Q: The target is a bacterial RidA family protein, with this sequence: MINRISTPFSYSSAVVAGDSVFLGLHRGFGQSFTEQIHNTFSHLKETLNQLDIPLGNVVKVNVYLKHIKDLPEMEQVFFEYFEKDKFPARMTSTTDFFDSDCLLMIDGIAYKGLN

The starting nanobody, numbered sequentially along its chain, is: QVQLVESGGGLVQPGGSLRLSCAASGFKDVFKSNSTSGWFRQAPGQGLEAVAAISGSGGSTYYADSVKGRFTISRDNSKNTLYLQMNSLRAEDTAVYYCAASEIPGSTNAKYYAYWGQGTLVTVSS

Predicted complex (target, then binder):
């Protein structure tokens, strides 16, 4: 069974396929990296809440950074959102964004199943 | 295709309140989807200014510094409608207000908003 959180655009914000949830791009409002990363997690939590999935069920993330200098702050913020022994698998890279004010995006995979 | 129609503008005295509405059609749940929706305004002789924006789930918002504490963006997904509650209005708030939606979450740049209403005039004067 495949379900989608659809958009009026050429992508879904999330796709549920069986017990796996494939998350599209997530990005929050803000002028600074600090504002954007915390609001990105708020956006991600909101998407997951529509599916009744806690943030702790995210098993994989990709973090896309505009500037590598923001990596240390990104890493510190992850300690705020995930338990020390339950971090998702993660790859972090740098890239340009179509929106020049964008400093980061996050996508990933969540698992709906119980422990 | 998505269509947006604003309503609720008008003449109000300084310190008054107005509630703007933006009805969407052409796609189910325009404001619930993982897009960003918001309100822009254009005062006479000025460019467009982002006033407020809200994420598809409604829990993440943006407000311009000039309206923080006075304006509240919200939505009703059952009616496919976006709202802007404007309190403590000032003469500087006089503008045409536009409802808009973007495929890019977290954007307040009008360049990246794909769907636009025709605007509703708000005049704040004595």
């Amino acid at each position: 069974m495949i379900n989608r959180i659809s958009t009026p655009f050429s992508y879904s914000s999330a796709v549920v396929a069986g017990d796996s949830v494939f998350l599209g791009l997530h990005r929050g409002f803000g002028q600074s990296f600090t504002e954007q990363i915390h609001n990105t997690f708020s956006h991600l939590k909101e998407t997951l809440n529509q599916l009744d999935i806690p943030l702790g069920n995210v098993v994989k993330v990709n973090v896309y950074l505009k500037h590598i200098k923001d990596l240390p702050e990104m890493e510190q913020v992850f300690f705020e959102y995930f338990e020390k022994d339950k971090f998702p698998a993660r790859m972090t890279s740098t890239t340009d964004f179509f929106d020049s004010d964008c400093l980061l995006m996050i996508d990933g995979i969540a698992y709906k199943g119980l422990n | 295709q998505v269509q947006l129609v604003e309503s609720g503008g008008g003449l109000v005295q300084p310190g008054g309140s107005l509630r703007l509405s933006c009805a969407a059609s052409g796609f189910k749940d325009v404001f619930k989807s993982n897009s960003t929706s918001g309100w822009f305004r254009q005062a006479p002789g000025q460019g467009l200014e982002a006033v407020a924006a809200i994420s598809g789930s409604g829990g993440s918002t943006y407000y311009a510094d000039s309206v923080k504490g006075r304006f509240t963006i919200s939505r009703d997904n059952s009616k496919n409608t976006l709202y802007l509650q404007m309190n403590s209005l000032r003469a500087e708030d006089t503008a045409v207000y536009y409802c808009a939606a973007s495929e890019i979450p977290g954007s307040t740049n009008a360049k990246y908003y794909a769907y636009w209403g025709q605007g509703t005039l708000v005049t704040v004067s004595s």

A: Every structure and outcome here reflects a computational prediction of the interface rather than a laboratory measurement.

Q: The first mutant is F27->R/A53->V/G59->R/Y115->N. Binder F27 rests on target S6, T7 and P8, A53 on F29, and Y115 on P8 and F9, while G59 grazes E46. What happens?

A: Predicted binding is far weaker, so the starting design remains the reference. No reliable pose emerges. Removing two aromatic rings around target P8 may be costly, but no single substitution can be blamed.

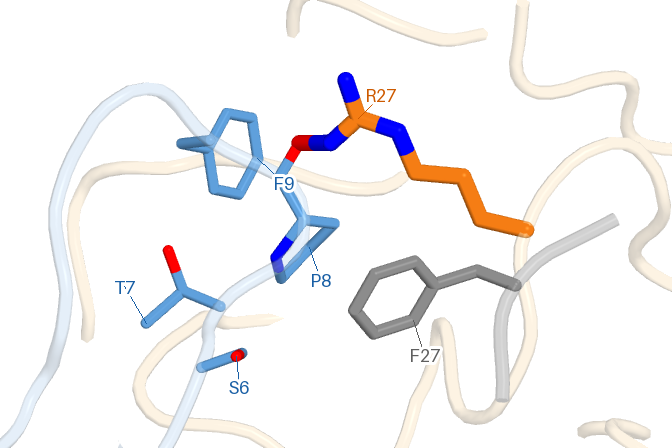
Binder F27->R beside target S6, T7, P8 and F9, with the old side chain gray, the new one orange and target residues blue. Only one of the repeated predictions is pictured each time, with dashes for its possible hydrogen bonds; the text counts only contacts that most of the models share.

Q: What about S60->N? This serine lies against target F29, and its backbone hydrogen-bonds to target E46.

A: It is predicted to be neutral and is not kept. Asparagine hydrogen-bonds to target N39 and the F29 backbone instead of E46, apparently an even trade.

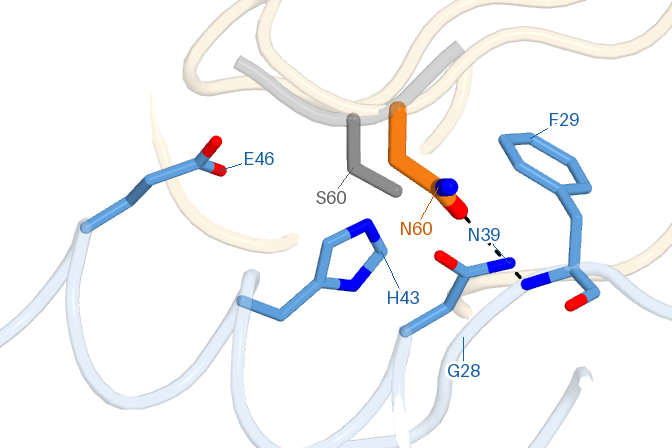
Binder S60->N with target F29, N39 and E46.

Q: Binder Y112 sits against target F98 and D99 and hydrogen-bonds to the F98 backbone. How does Y112->N fare?

A: Predicted binding is weaker, and tyrosine stays. The mutant cannot be placed reliably; asparagine is probably too short to supply the same packing and bond.

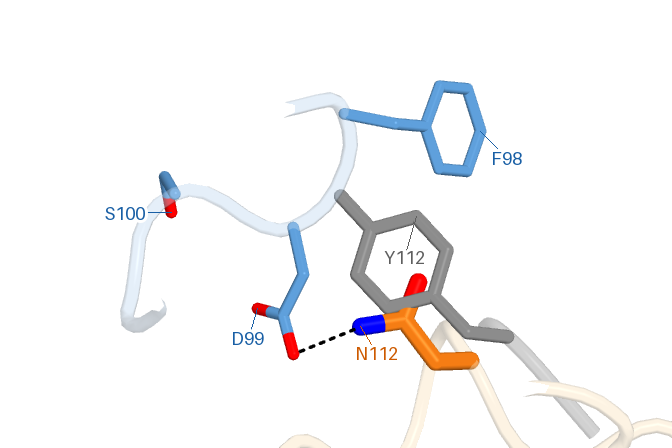
Binder Y112->N with target F98, D99 and S100.

Q: And I54->Y/E103->P? Binder I54 grazes target F29, while E103 contacts target F9 and bonds through its backbone to Y11.

A: The pair is predicted to strengthen binding and becomes the reference. Both positions keep their contacts, while binder S35 gains packing with target F9, and binder S55 with F29. Proline may stiffen the CDR3 loop helpfully, though this mutant cannot separate the two substitutions.

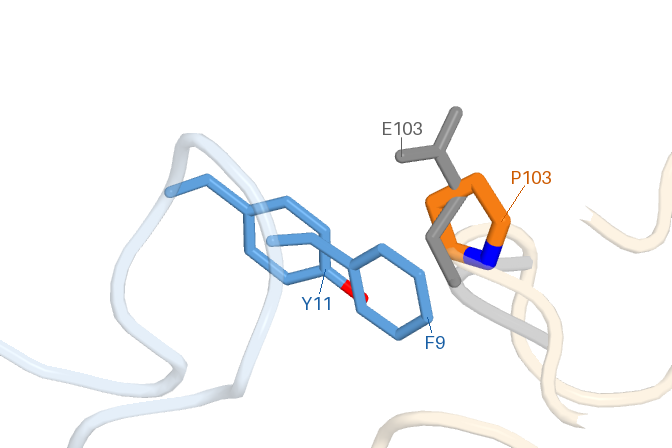
Binder E103->P with target F9 and Y11.

Q: Next is S55->F/P103->F/P105->F/G106->W. Binder S55 meets target F29, P103 meets F9 and Y11, P105 meets L25 and R27, and the G106 backbone bonds to R27. What follows?

A: This is predicted to be strongly deleterious and is dropped. No dependable pose is found, perhaps because four large rings crowd the interface and reshape its loops.

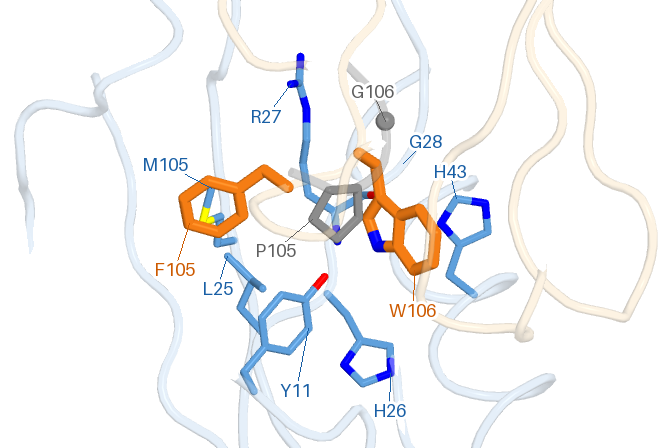
Binder P105->F/G106->W, overlaid on the reference pose, near target L25, R27 and H43.

Q: Binder T61 only brushes target F29. What does T61->I do?

A: Predicted binding is about the same, so threonine stays. Binder S60 gains a hydrogen bond to the target F29 backbone, but isoleucine itself remains peripheral, which may explain the indifference.

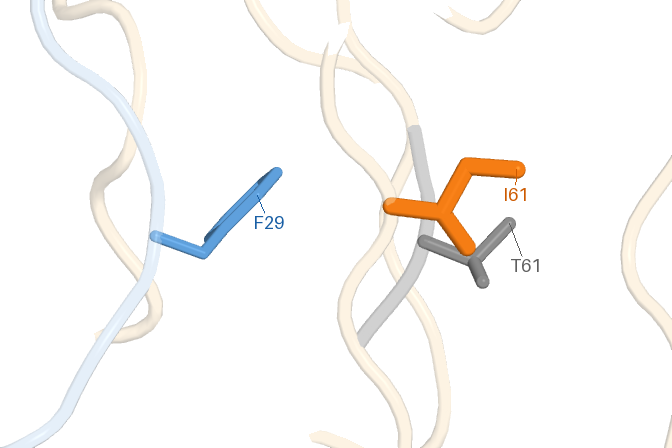
Binder T61->I with target F29.

Q: How about N34->I/S55->T/N109->L/Y115->Q? Binder N34 bonds to target S13 and the L25 backbone, S55 contacts F29, N109 grazes D99, and Y115 covers P8 and F9 while bonding to the P8 backbone.

A: Predicted binding is much weaker, leaving the reference unchanged. Without a trustworthy pose the cause is unclear, although isoleucine cannot make the side-chain hydrogen bonds of asparagine, and glutamine lacks the ring of tyrosine.

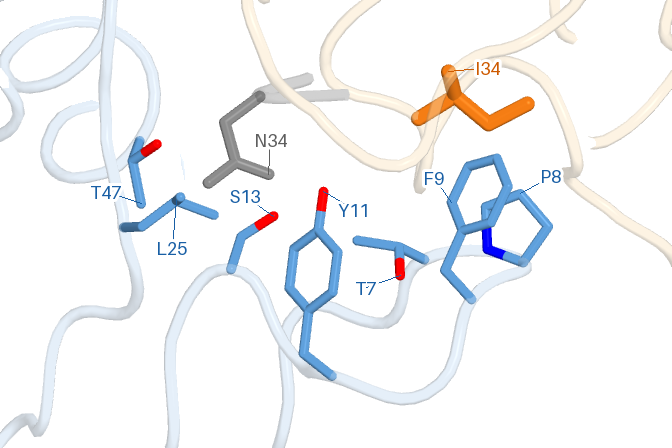
Binder N34->I, overlaid on the reference pose, near target S13, L25 and T47.

Q: Binder Y62 leans on target F29, and S107 hydrogen-bonds to target D99. What comes of Y62->W/S107->T?

A: The pair is predicted to be neutral and is not adopted. Both contacts survive, plausibly because a ring and a hydroxyl are conserved. Binder N34 gains contact with target H26, while binder P105 loses L25.

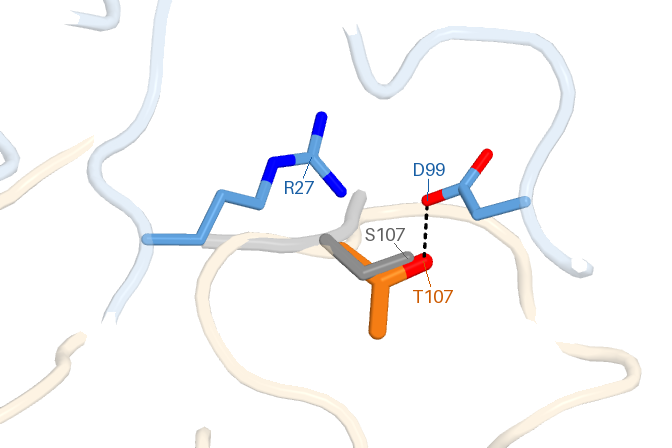
Binder S107->T with target R27 and D99.

Q: What about S55->T alone, at the serine lying against target F29?

A: It is predicted to weaken binding greatly, so serine stays. No convincing pose remains, suggesting that the extra methyl group does not fit or disturbs CDR2. This substitution could by itself account for the earlier loss in the mutant containing it.

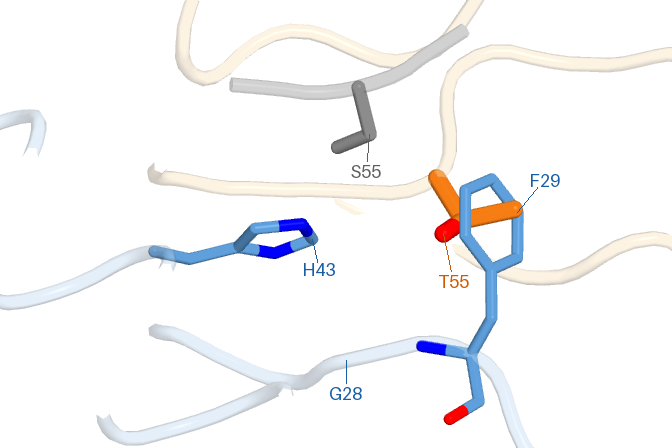
Binder S55->T, overlaid on the reference pose, near target G28, F29 and H43.

Q: Binder A114 scarcely reaches target F9. How does A114->D do?

A: Predicted binding is stronger, and this becomes the reference. Aspartate sits against target F9. Binder N34 gains target H26, binder S55 moves from F29 to H43, and binder S57 bonds to E46. No salt bridge appears, so the benefit may come from closer seating rather than charge.

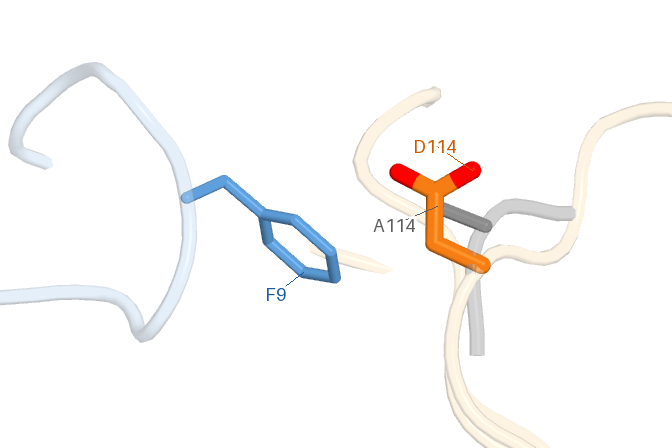
Binder A114->D with target F9.

Q: What of the reversion P103->E? Proline contacts target F9 and bonds through its backbone to Y11.

A: It is predicted to be deleterious, and proline is retained. Glutamate keeps those contacts and adds packing with target Y11, while binder S57 switches its bond from target E46 to Q50. The contacts hardly explain the loss, which suggests proline helps through loop shape.

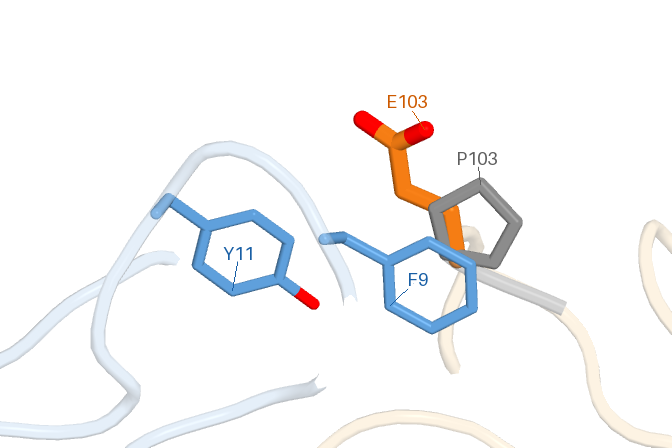
Binder P103->E with target F9 and Y11.

Q: Consider A101->R/P103->L/G106->Y/Y115->L. Binder A101 grazes target F9, P103 engages F9 and Y11, G106 bonds to R27, and Y115 holds P8 and F9. What is the result?

A: Predicted binding is weaker, and the reference stands. The pose shifts: binder Y106 keeps the backbone bond and spreads over target R27, G28, F29 and H43, but binder L103 only skims F9, and R101 and L115 find no steady partner. Binder V2 and F27 also lose contacts along target S6 to P8. These losses seemingly outweigh the gains, including new CDR2 contacts.

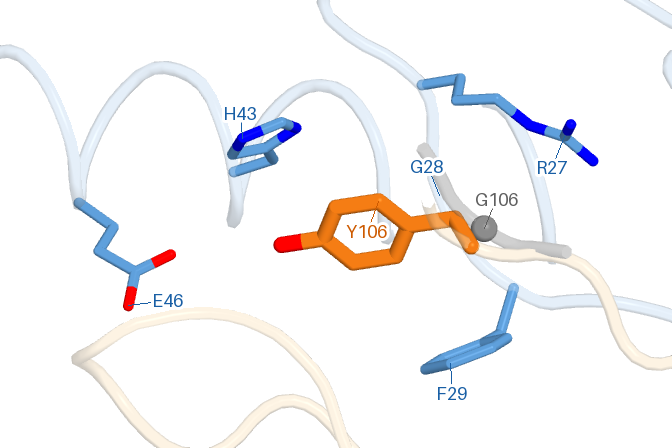
Binder G106->Y with target R27, G28, F29 and H43.

Q: And P103->D, replacing the same proline beside target F9 and Y11?

A: That is predicted to weaken binding sharply and is discarded. There is no reliable pose to inspect. Glutamate has the same charge and costs less, so aspartate may both loosen the loop and hold its charge awkwardly near the backbone or target F9.

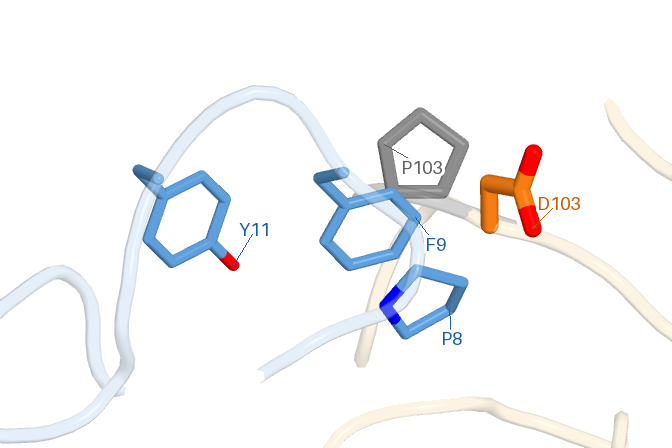
Binder P103->D with target P8, F9 and Y11.

Q: What does Y54->I/S57->F/G59->S/N109->R give? Binder Y54 brushes target F29, S57 touches and bonds to E46, and G59 skims N39, S42, H43 and E46. Binder N109 has no steady contact.

A: Predicted binding is far stronger, making this the reference. Binder F57 lies across target I5, E46 and Q50, with a backbone bond to E46. Binder S59 bonds to E46 through side chain and backbone, and to the target S42 backbone. Binder R109 forms a salt bridge with target D101, while I54 still only brushes F29.

Elsewhere, binder K28 and V30 reach target P8 as V2 leaves it, binder F27 loses S6 and T7, and binder N34 gains a backbone bond with S6. Packing, hydrogen bonding and charge pairing may all contribute, but their shares are unknown.

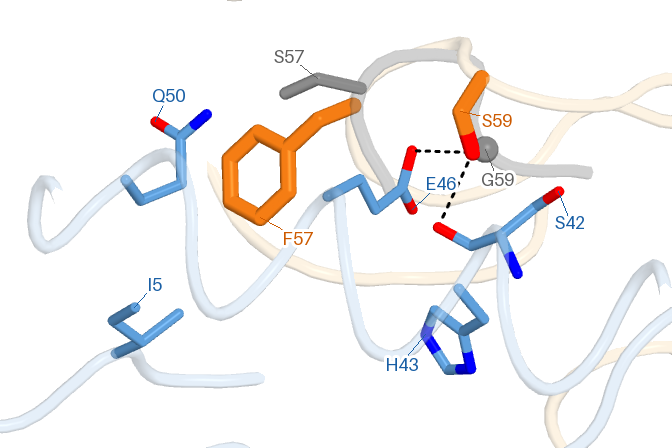
Binder S57->F/G59->S with target I5, S42, E46 and Q50.

Q: With binder S59 bonded to target S42 and E46, what does S59->T change?

A: Predicted binding holds level, and serine stays. Threonine keeps the target E46 bonds but loses the one to S42, while binder S60 gains contact with F29. The S42 bond looks dispensable.

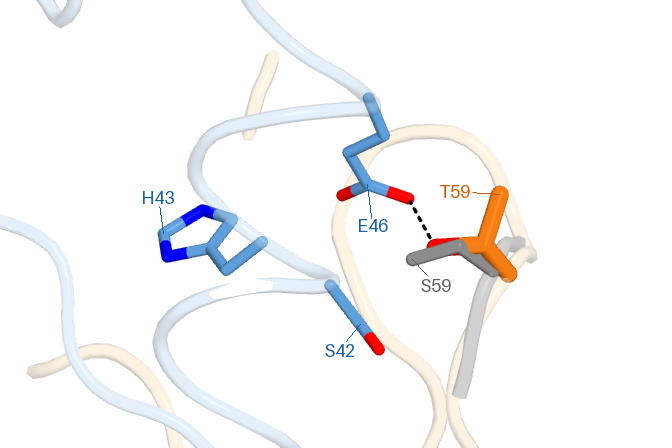
Binder S59->T with target S42, H43 and E46.

Q: Binder A53 nestles against target F29. How about A53->P?

A: It is predicted to be highly deleterious, so alanine remains. Proline still meets target F29, but binder G56 loses its bond to target E46, and binder S59 its bond to S42. The constrained backbone probably distorts CDR2.

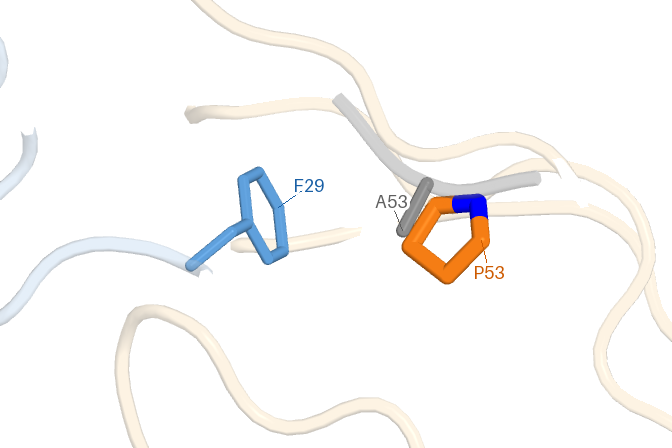
Binder A53->P with target F29.

Q: And S102->A, where the serine lightly touches target F9?

A: The prediction is neutral, and the reference is unchanged. Alanine touches just as lightly, suggesting the hydroxyl matters little. Binder Y112 gains a bond to target S100, while binder S59 loses the one to S42.

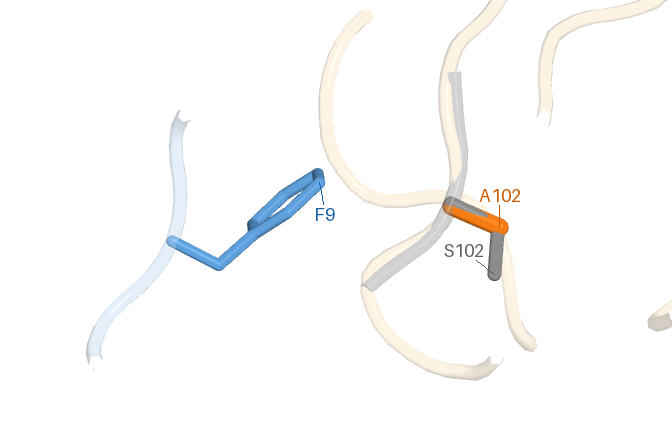
Binder S102->A with target F9.

Q: What happens with N34->L/G58->E/Y62->E/Y112->R? Binder N34 bonds to target S6, S13, H43 and T47, the G58 backbone bonds to E46, Y62 contacts F29, and Y112 engages F98, D99 and S100.

A: Predicted binding is far weaker, and the mutant is set aside. No credible pose results. It removes a polar hub and two rings and puts negative charge near target E46, any of which might be responsible.

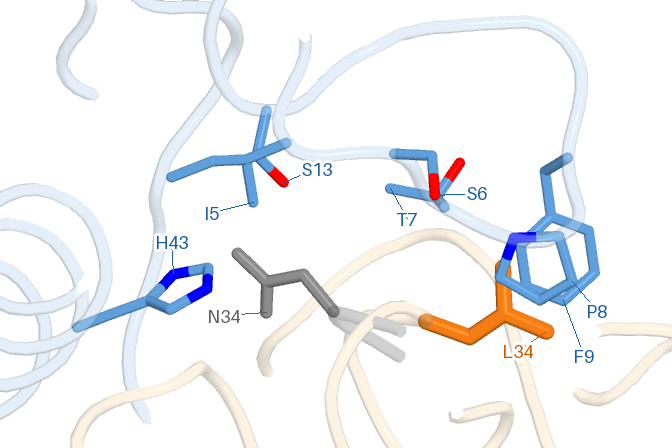
Binder N34->L, overlaid on the reference pose, near target S6, S13 and H43.

Q: Which design is best overall?

A: The one carrying S57->F/G59->S/E103->P/N109->R/A114->D, with position 54 back to isoleucine. Its predicted binding is far stronger than that of the starting design, and its interface is modelled with confidence.

Its sequence is: QVQLVESGGGLVQPGGSLRLSCAASGFKDVFKSNSTSGWFRQAPGQGLEAVAAISGFGSSTYYADSVKGRFTISRDNSKNTLYLQMNSLRAEDTAVYYCAASPIPGSTRAKYYDYWGQGTLVTVSS

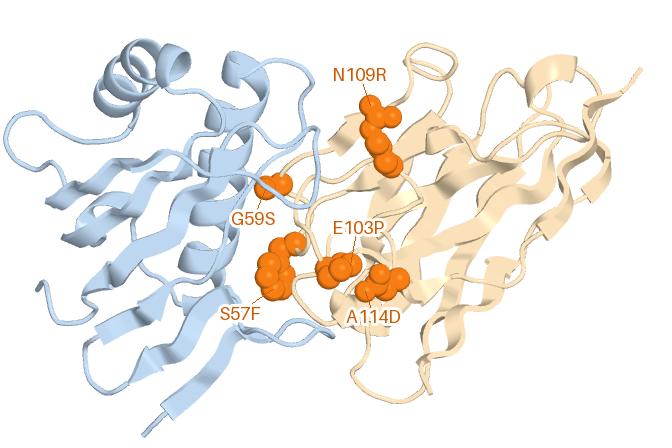
The whole final complex, with the target pale blue, the binder pale orange and side chains that differ from the start as orange spheres.

Q: What does this target want from a binder?

A: Around target P8, F9 and Y11, the predictions favor proline at binder 103 and aspartate at 114, each supported by single substitutions, alongside the retained Y115. At the target loop from F98 to D101, they favor tyrosine at binder 112 and possibly a positive charge at 109.

Against target F29 and the helix bearing E46, they favor small residues at binder 53 and 55, and a CDR2 backbone shaped to hydrogen-bond with E46. The best design also has rings at 57 and 62, a small hydroxyl side chain at 59, a richly bonded asparagine at 34, and P105 and G106 against target R27, though evidence for these comes mostly from combined substitutions.

The predictions disfavor acidic residues at binder 103, proline at 53, threonine at 55 and asparagine at 112, as well as several bulky rings introduced together at the center of the interface.